A nanobody against a winged helix-turn-helix domain

The surface covered by this nanobody consisted of two helical stretches and the loop between them, on a winged helix-turn-helix domain-containing protein from Bacteroidia. Computation alone supplied the structures and decided whether a change helped, hurt or preserved binding.

The target sequence: MYKQDIKINSDLIWNLLSDVNALSIEEIEELTGYNEKFIYMALGWLLKENKILLTEKHGILYVESLKSDYSEMYF

The starting nanobody: QVQLQESGGGLVQAGGSLRLSCAAAGRTDSITSIGWFRQAPGKEREFVGTMLFRNGITYYADSVKGRFIISRDNAKNTVYLQMNSLKPEDTAVYYCAALARLSPGRSSYIYWGQGTQVTVSS

The predicted pose of the binder on its target:
């Protein structure tokens, strides 16, 4: 697996997350077809760039976008 | 709720073309992306490609890049998969799936169609 492949995989995951609240690892697998190893490598890329937050709820790992949306802040 | 229905599958000779349709109904304004997946007998479901509705950007699996094209008819809530230069290994049941954002502050959800059979003969 090459560095550019990890970056491309992270771009798809990032764009999917930008329009929803959160995705579990299983949902990311379903939507991308990437295996778990590739997903974790792509998440590592996104974590390094400060684009996501990993949270655990009831034993399930979720990925959330750290996208700052100032329009939501004014409500 | 979102309902998806695939159509356009069938039998086609290798080298031929086929266009699949994914018609969305129900809460279609909640859909953020529609992707295509396929499952051959005895294999796990495989990602084919997806289109993001916000900006129209598409992603494809390496196995189909340059041969398959995802497009959208904005007026009909329909996404298409144009499959060109078909090979016997493209034989599978093809599914569309929609990623939808539920009401603000709620979880997202994935809706699946029932599938359409594509068979490519040599």

Numbering runs sequentially along each chain, not by an antibody scheme. On the target, one helix presented Asp11, Leu12, Asn15 and Leu16, the loop ran from Asp19 to Leu23, and the other helix offered Glu27, Glu30 and Leu31. Each candidate was made from the working design, the best so far. Mutated residues always belong to the binder, and the residues they touch to the target.

We began with T32R, S33M and R101L. In CDR1, Thr32 rested against Asp19 and Ser33 grazed Leu16, while Arg101 in CDR3 lay on Val20. These mutations left a much weaker predicted binder. No reliable pose emerged, so the new contacts were unknown. Longer CDR1 side chains may have crowded the interface, but no mutation could be blamed individually.

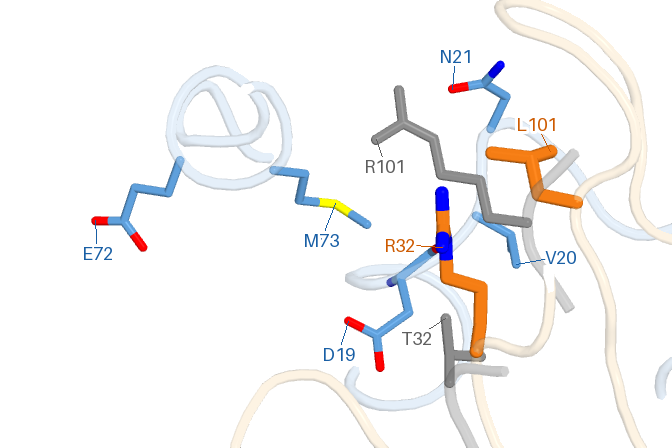
T32R and R101L near target Asp19 and Val20, with old side chains gray, new ones orange and target residues blue. Dashes in these pictures mark polar contacts in a single prediction; a bond that most other predictions lack is treated as absent in the text.

L99G removed a CDR3 side chain that lay against Val20 and Leu31. Under this mutation, the modelled interface became far weaker, with no dependable pose. Glycine presumably left those hydrophobic residues uncovered and loosened the binder's loop.

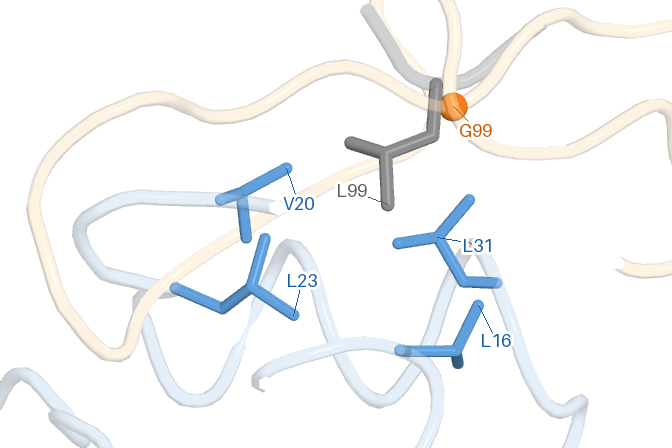
L99G on the earlier pose, near target Val20, Leu23 and Leu31.

Consider L52I, R106G and S108V. Leu52 in CDR2 touched Asn15. In CDR3, Arg106 made a backbone hydrogen bond with Asn21, and Ser108 touched Val20 and hydrogen-bonded to the backbone of Ala22. Predicted affinity was raised, and this became the working design. Ile52 reached Leu16 as well as Asn15, Val108 kept Val20 without the hydrogen bond, and Gly106 made no steady contact. The binder's Asn55 also gained a hydrogen bond to Asn15. Better hydrophobic packing may have helped, though the credit belonged to the set.

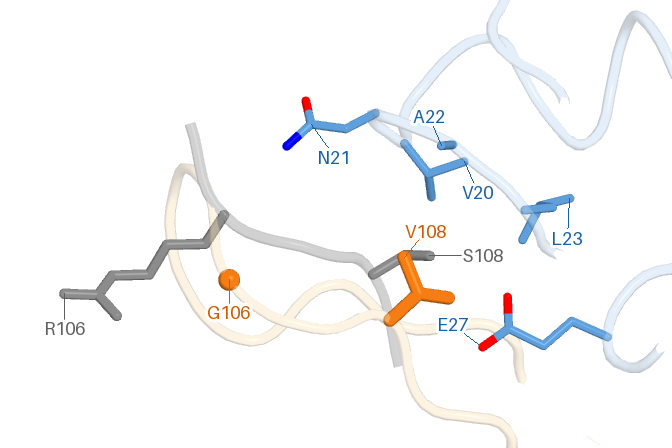
S108V and R106G near target Val20, Asn21 and Ala22.

Next came R54W, Y59R and L99T. In CDR2, Arg54 formed a salt bridge with Asp19, and Tyr59 lay across Asp11, Leu12 and Asn15, hydrogen-bonding to Asn15 and the Asp11 backbone. Leu99 covered Val20 and Leu31. The result was a far weaker binder in the prediction, without a credible pose. A charge pair, an aromatic ring and hydrophobic bulk had been removed together, and any could have mattered.

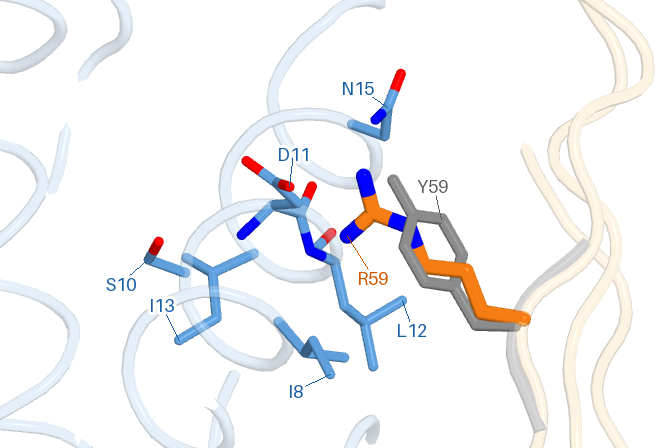
Y59R on the earlier pose, near target Asp11, Leu12 and Asn15.

I52M, R54L and G105Y altered the isoleucine on Asn15 and Leu16, the arginine paired with Asp19, and a CDR3 glycine that brushed Asn21. With these, the computed interface weakened greatly, and the binder could not be placed with confidence. Leucine cannot form the salt bridge, and tyrosine may have strained a loop suited to glycine.

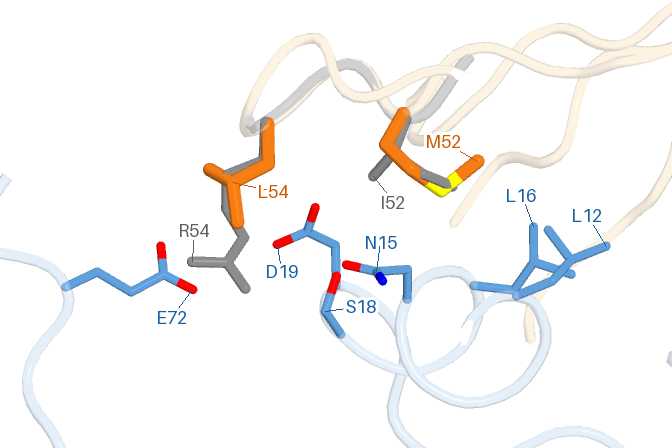
I52M and R54L on the earlier pose, near target Asn15, Leu16 and Asp19.

Take T32S, S33T and Y59D, at the threonine on Asp19, the serine near Leu16 and the tyrosine on the first helix. Expected affinity fell sharply, and the pose became uncertain. The CDR1 changes were chemically mild, so suspicion fell on replacing a ring with an acid beside the target's Asp11.

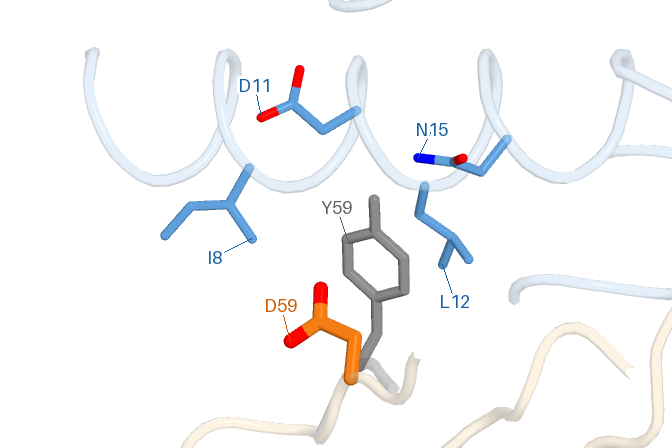
Y59D on the earlier pose, near target Asp11, Leu12 and Asn15.

Another candidate combined T32I, I52L and I110L. The binder's Thr32 touched Asp19, Ile52 touched Asn15 and Leu16, and Ile110 in CDR3 lay along Glu27, Glu30 and Leu31. This left a much poorer predicted binder with no trustworthy pose. Leucine had served at position 52 in the starting design, which pointed tentatively to the other mutations, or to the combination.

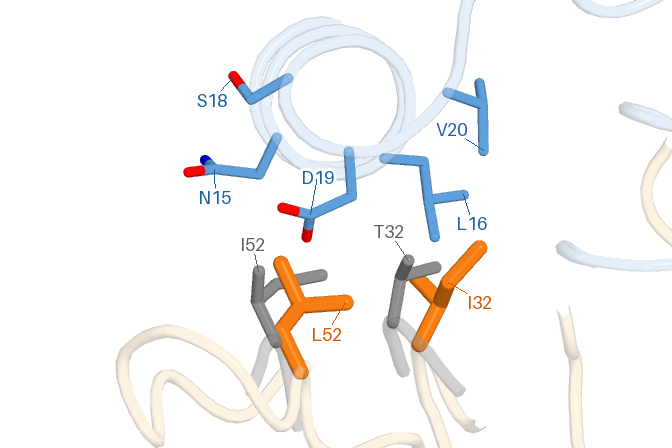
I52L and T32I near target Asn15, Leu16 and Asp19.

T50D changed a CDR2 threonine in light contact with Leu12. Under it, the modelled interface became much weaker and no clear pose remained. Burying a charge beside a leucine is costly, which probably explained how so faint a contact could matter.

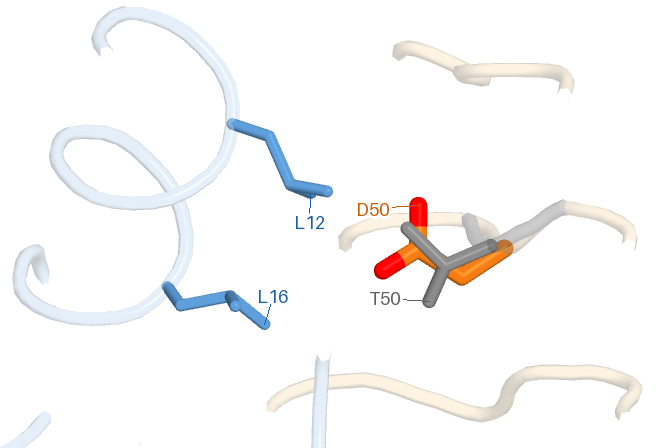
T50D on the earlier pose, near target Leu12 and Leu16.

Now consider V108T, which swapped a methyl for a hydroxyl on the valine touching Val20. Predicted affinity was greatly lowered, and the placement was unreliable. Hydrophobic contact may have been lost, but the starting design had managed with serine here, so polarity alone did not explain the size of the drop.

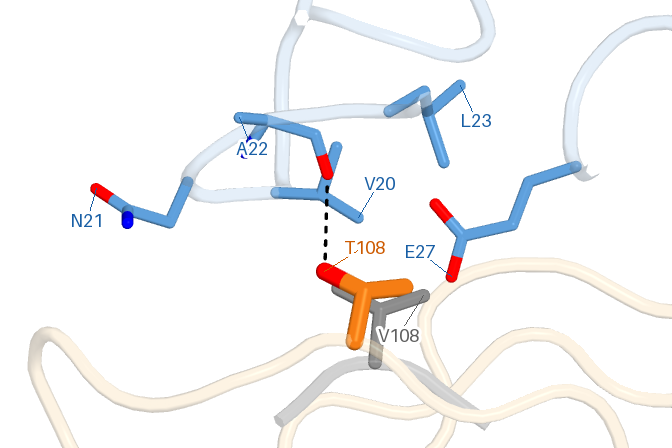
V108T near target Val20, Ala22 and Leu23.

Y59K replaced only the tyrosine spanning Asp11, Leu12 and Asn15. It left a far weaker binder by computation, with no convincing pose. Although lysine might have paired with Asp11, this site seemed to need a flat ring against the helix and a well-placed hydroxyl.

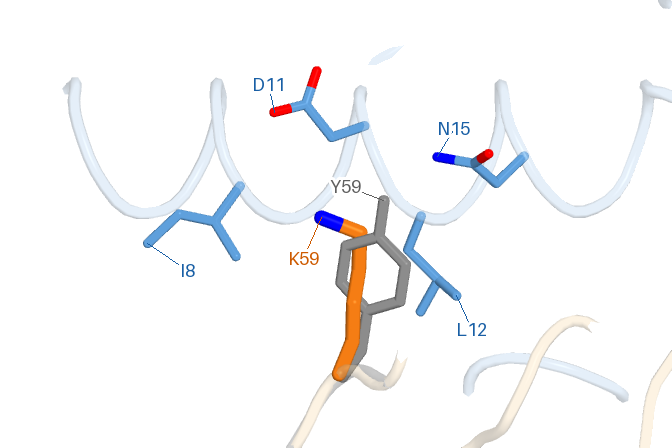
Y59K on the earlier pose, near target Asp11, Leu12 and Asn15.

S33R and R54Y changed the serine at the edge of Leu16 and the arginine bridging to Asp19. Under this pair, the predicted interface was far weaker and its geometry unresolved. An arginine in CDR1 apparently did not substitute for the one in CDR2, and may itself have been too bulky.

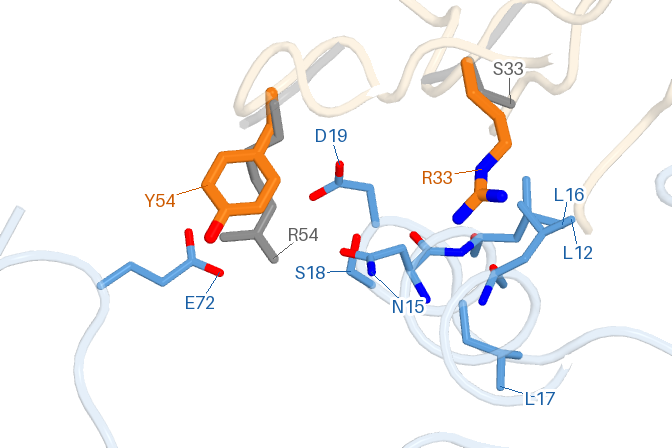
R54Y and S33R on the earlier pose, near target Leu16 and Asp19.

Then take R54Q and G105N, again at the partner of Asp19 and the glycine skimming Asn21. Computed affinity dropped steeply, with no secure pose. Glutamine is long and polar but uncharged, so the lost salt bridge was a plausible cause, although losing the glycine could equally have contributed.

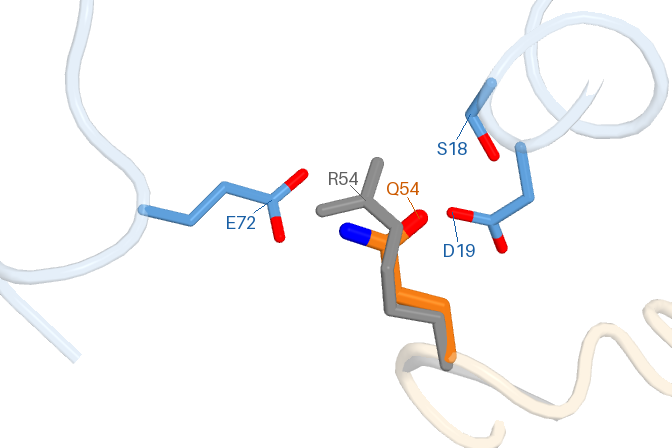
R54Q on the earlier pose, near target Ser18 and Asp19.

Y59K, L99W and I110L altered the tyrosine on the first helix, the leucine on Val20 and Leu31, and the isoleucine along the second helix. They left a much weaker predicted binder that lacked a reliable pose. Y59K had been very damaging alone, so little could be learned about the other mutations.

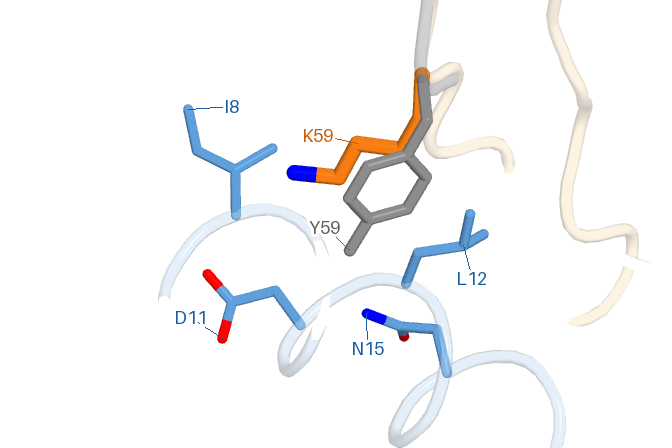
Y59K on the earlier pose, near target Asp11, Leu12 and Asn15.

I34V in CDR1 and Y109R in CDR3 changed residues with no steady hold on the target. Under these mutations, the modelled interface became stronger, and both were carried forward. Neither new side chain made a lasting contact, and the binder's Arg101 came away from Val20. The contacts did not explain the gain, which may have reflected how the loops were supported.

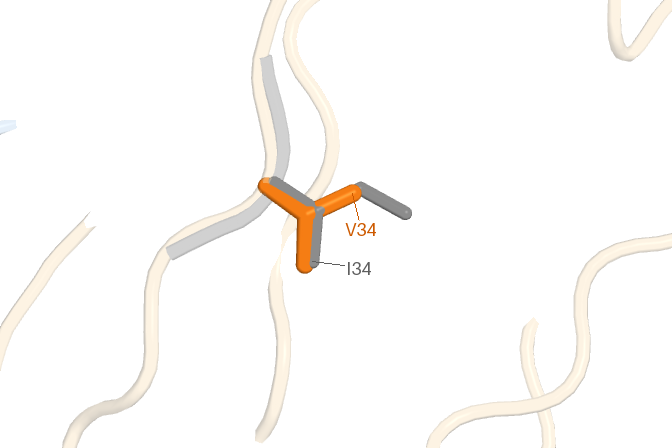
I34V, with no target residue close enough to be drawn.

Consider G106R, restoring the original arginine where glycine only brushed Asn21. Predicted affinity was essentially unchanged, and the working design kept its glycine. The arginine lay against Asn21 and formed a salt bridge with the target's Glu64, but approached the like-charged Lys57. Elsewhere, the binder's Thr50 lost contact with Leu12, and its Asp62 moved away from the target's Asp5. Attractions and penalties may have cancelled.

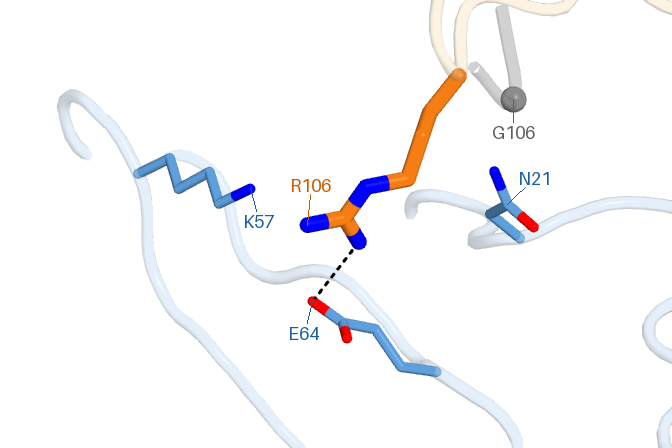
G106R near target Asn21, Lys57 and Glu64.

S33G and Y59S shortened the serine near Leu16 and the tyrosine that touched Leu12 and hydrogen-bonded to Asp11 and Asn15. The pair left a far poorer binder in the model, with a doubtful pose. Serine kept a hydroxyl at position 59, but probably lacked the reach and packing surface of the ring.

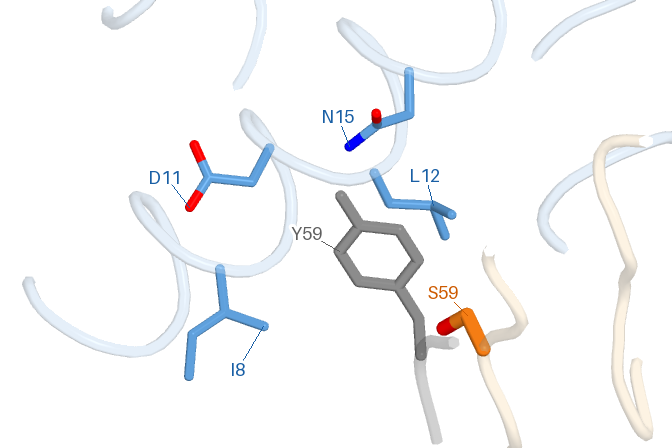
Y59S near target Asp11, Leu12 and Asn15.

Y59E placed an acid where the tyrosine met Asp11, Leu12 and Asn15. Under it, the computed interface weakened severely, and no firm pose was found. Repulsion from Asp11 was possible, but since lysine had also fared badly, the missing tyrosine was the simpler explanation.

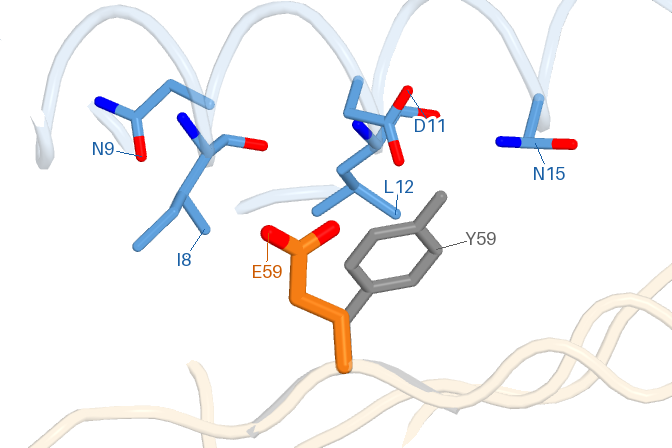
Y59E on the earlier pose, near target Asp11, Leu12 and Asn15.

Take S107G, at a CDR3 serine with no steady target contact. Predicted affinity was raised, and the mutation joined the working design. The glycine made no steady contact either, but the neighbouring Val108 now reached the target's Leu23, while the binder's Thr50 left Leu12. Extra backbone freedom may have let the valine settle onto the target's loop.

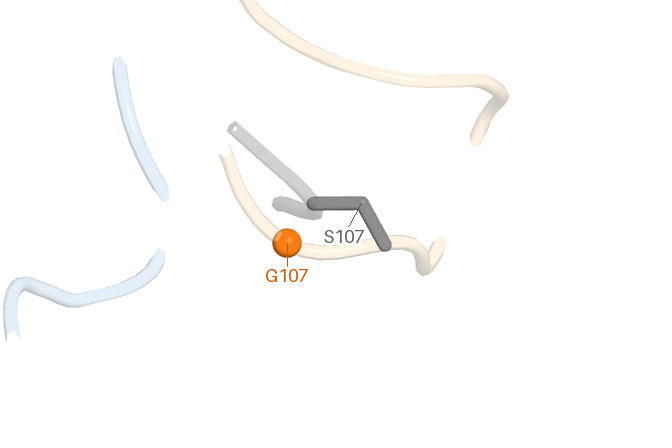
S107G, with no target residue close enough to be drawn.

L99D and I110Y changed the leucine now covering Val20, Leu23 and Leu31, and the isoleucine along Glu27, Glu30 and Leu31. They left a much weaker predicted binder with no dependable pose. A charge would suit that hydrophobic patch poorly, and tyrosine may have crowded the helix, though the effects could not be separated.

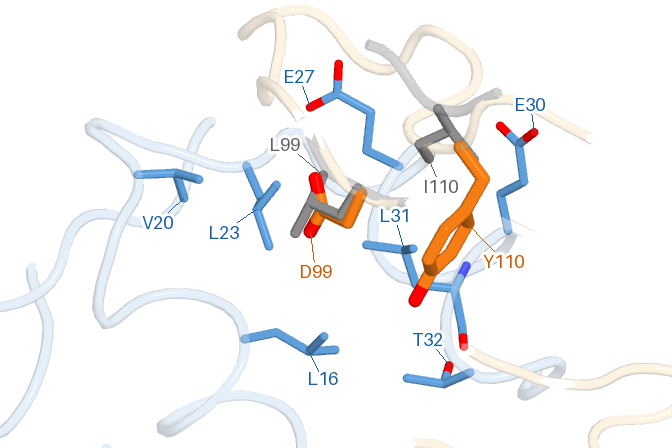
I110Y and L99D on the earlier pose, near target Val20, Leu23, Glu30 and Leu31.

The best design overall carried I34V, L52I, R106G, S107G, S108V and Y109R. It was predicted to bind far better than the start, with moderate confidence in its interface.

The final sequence: QVQLQESGGGLVQAGGSLRLSCAAAGRTDSITSVGWFRQAPGKEREFVGTMIFRNGITYYADSVKGRFIISRDNAKNTVYLQMNSLKPEDTAVYYCAALARLSPGGGVRIYWGQGTQVTVSS

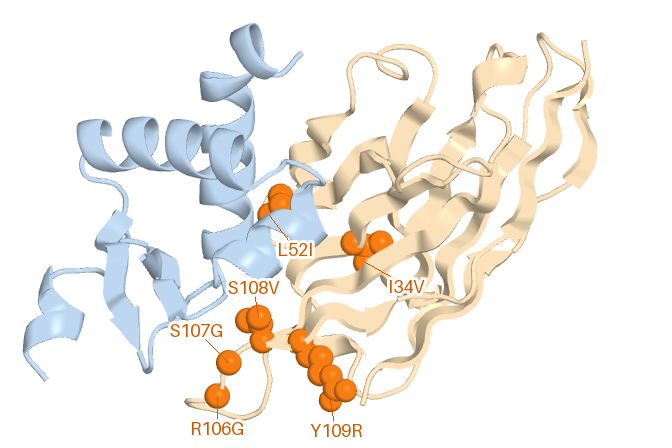
The final complex, with the target pale blue, the binder pale orange and the mutated side chains as orange spheres.

So what did this target want? Along its first helix, the predictions favored the binder's Tyr59, whose ring and hydroxyl engaged Asp11, Leu12 and Asn15, supported by Ile52 and Asn55. On the hydrophobic patch of Val20, Leu23 and Leu31, they favored aliphatic side chains, with Leu99 and Val108 backed by single mutations. Arg54 opposite Asp19 and Ile110 on the second helix also seemed worth keeping, though neither was changed alone. The binder's framework added Phe37, Phe47 and Trp112 to the contact surface.

The predictions argued against giving up the tyrosine at 59, removing the side chain at 99, or putting an acid at 50 or threonine at 108. They accepted either glycine or arginine at 106, and favored a flexible glycine at 107, beside the valine that met the target's loop.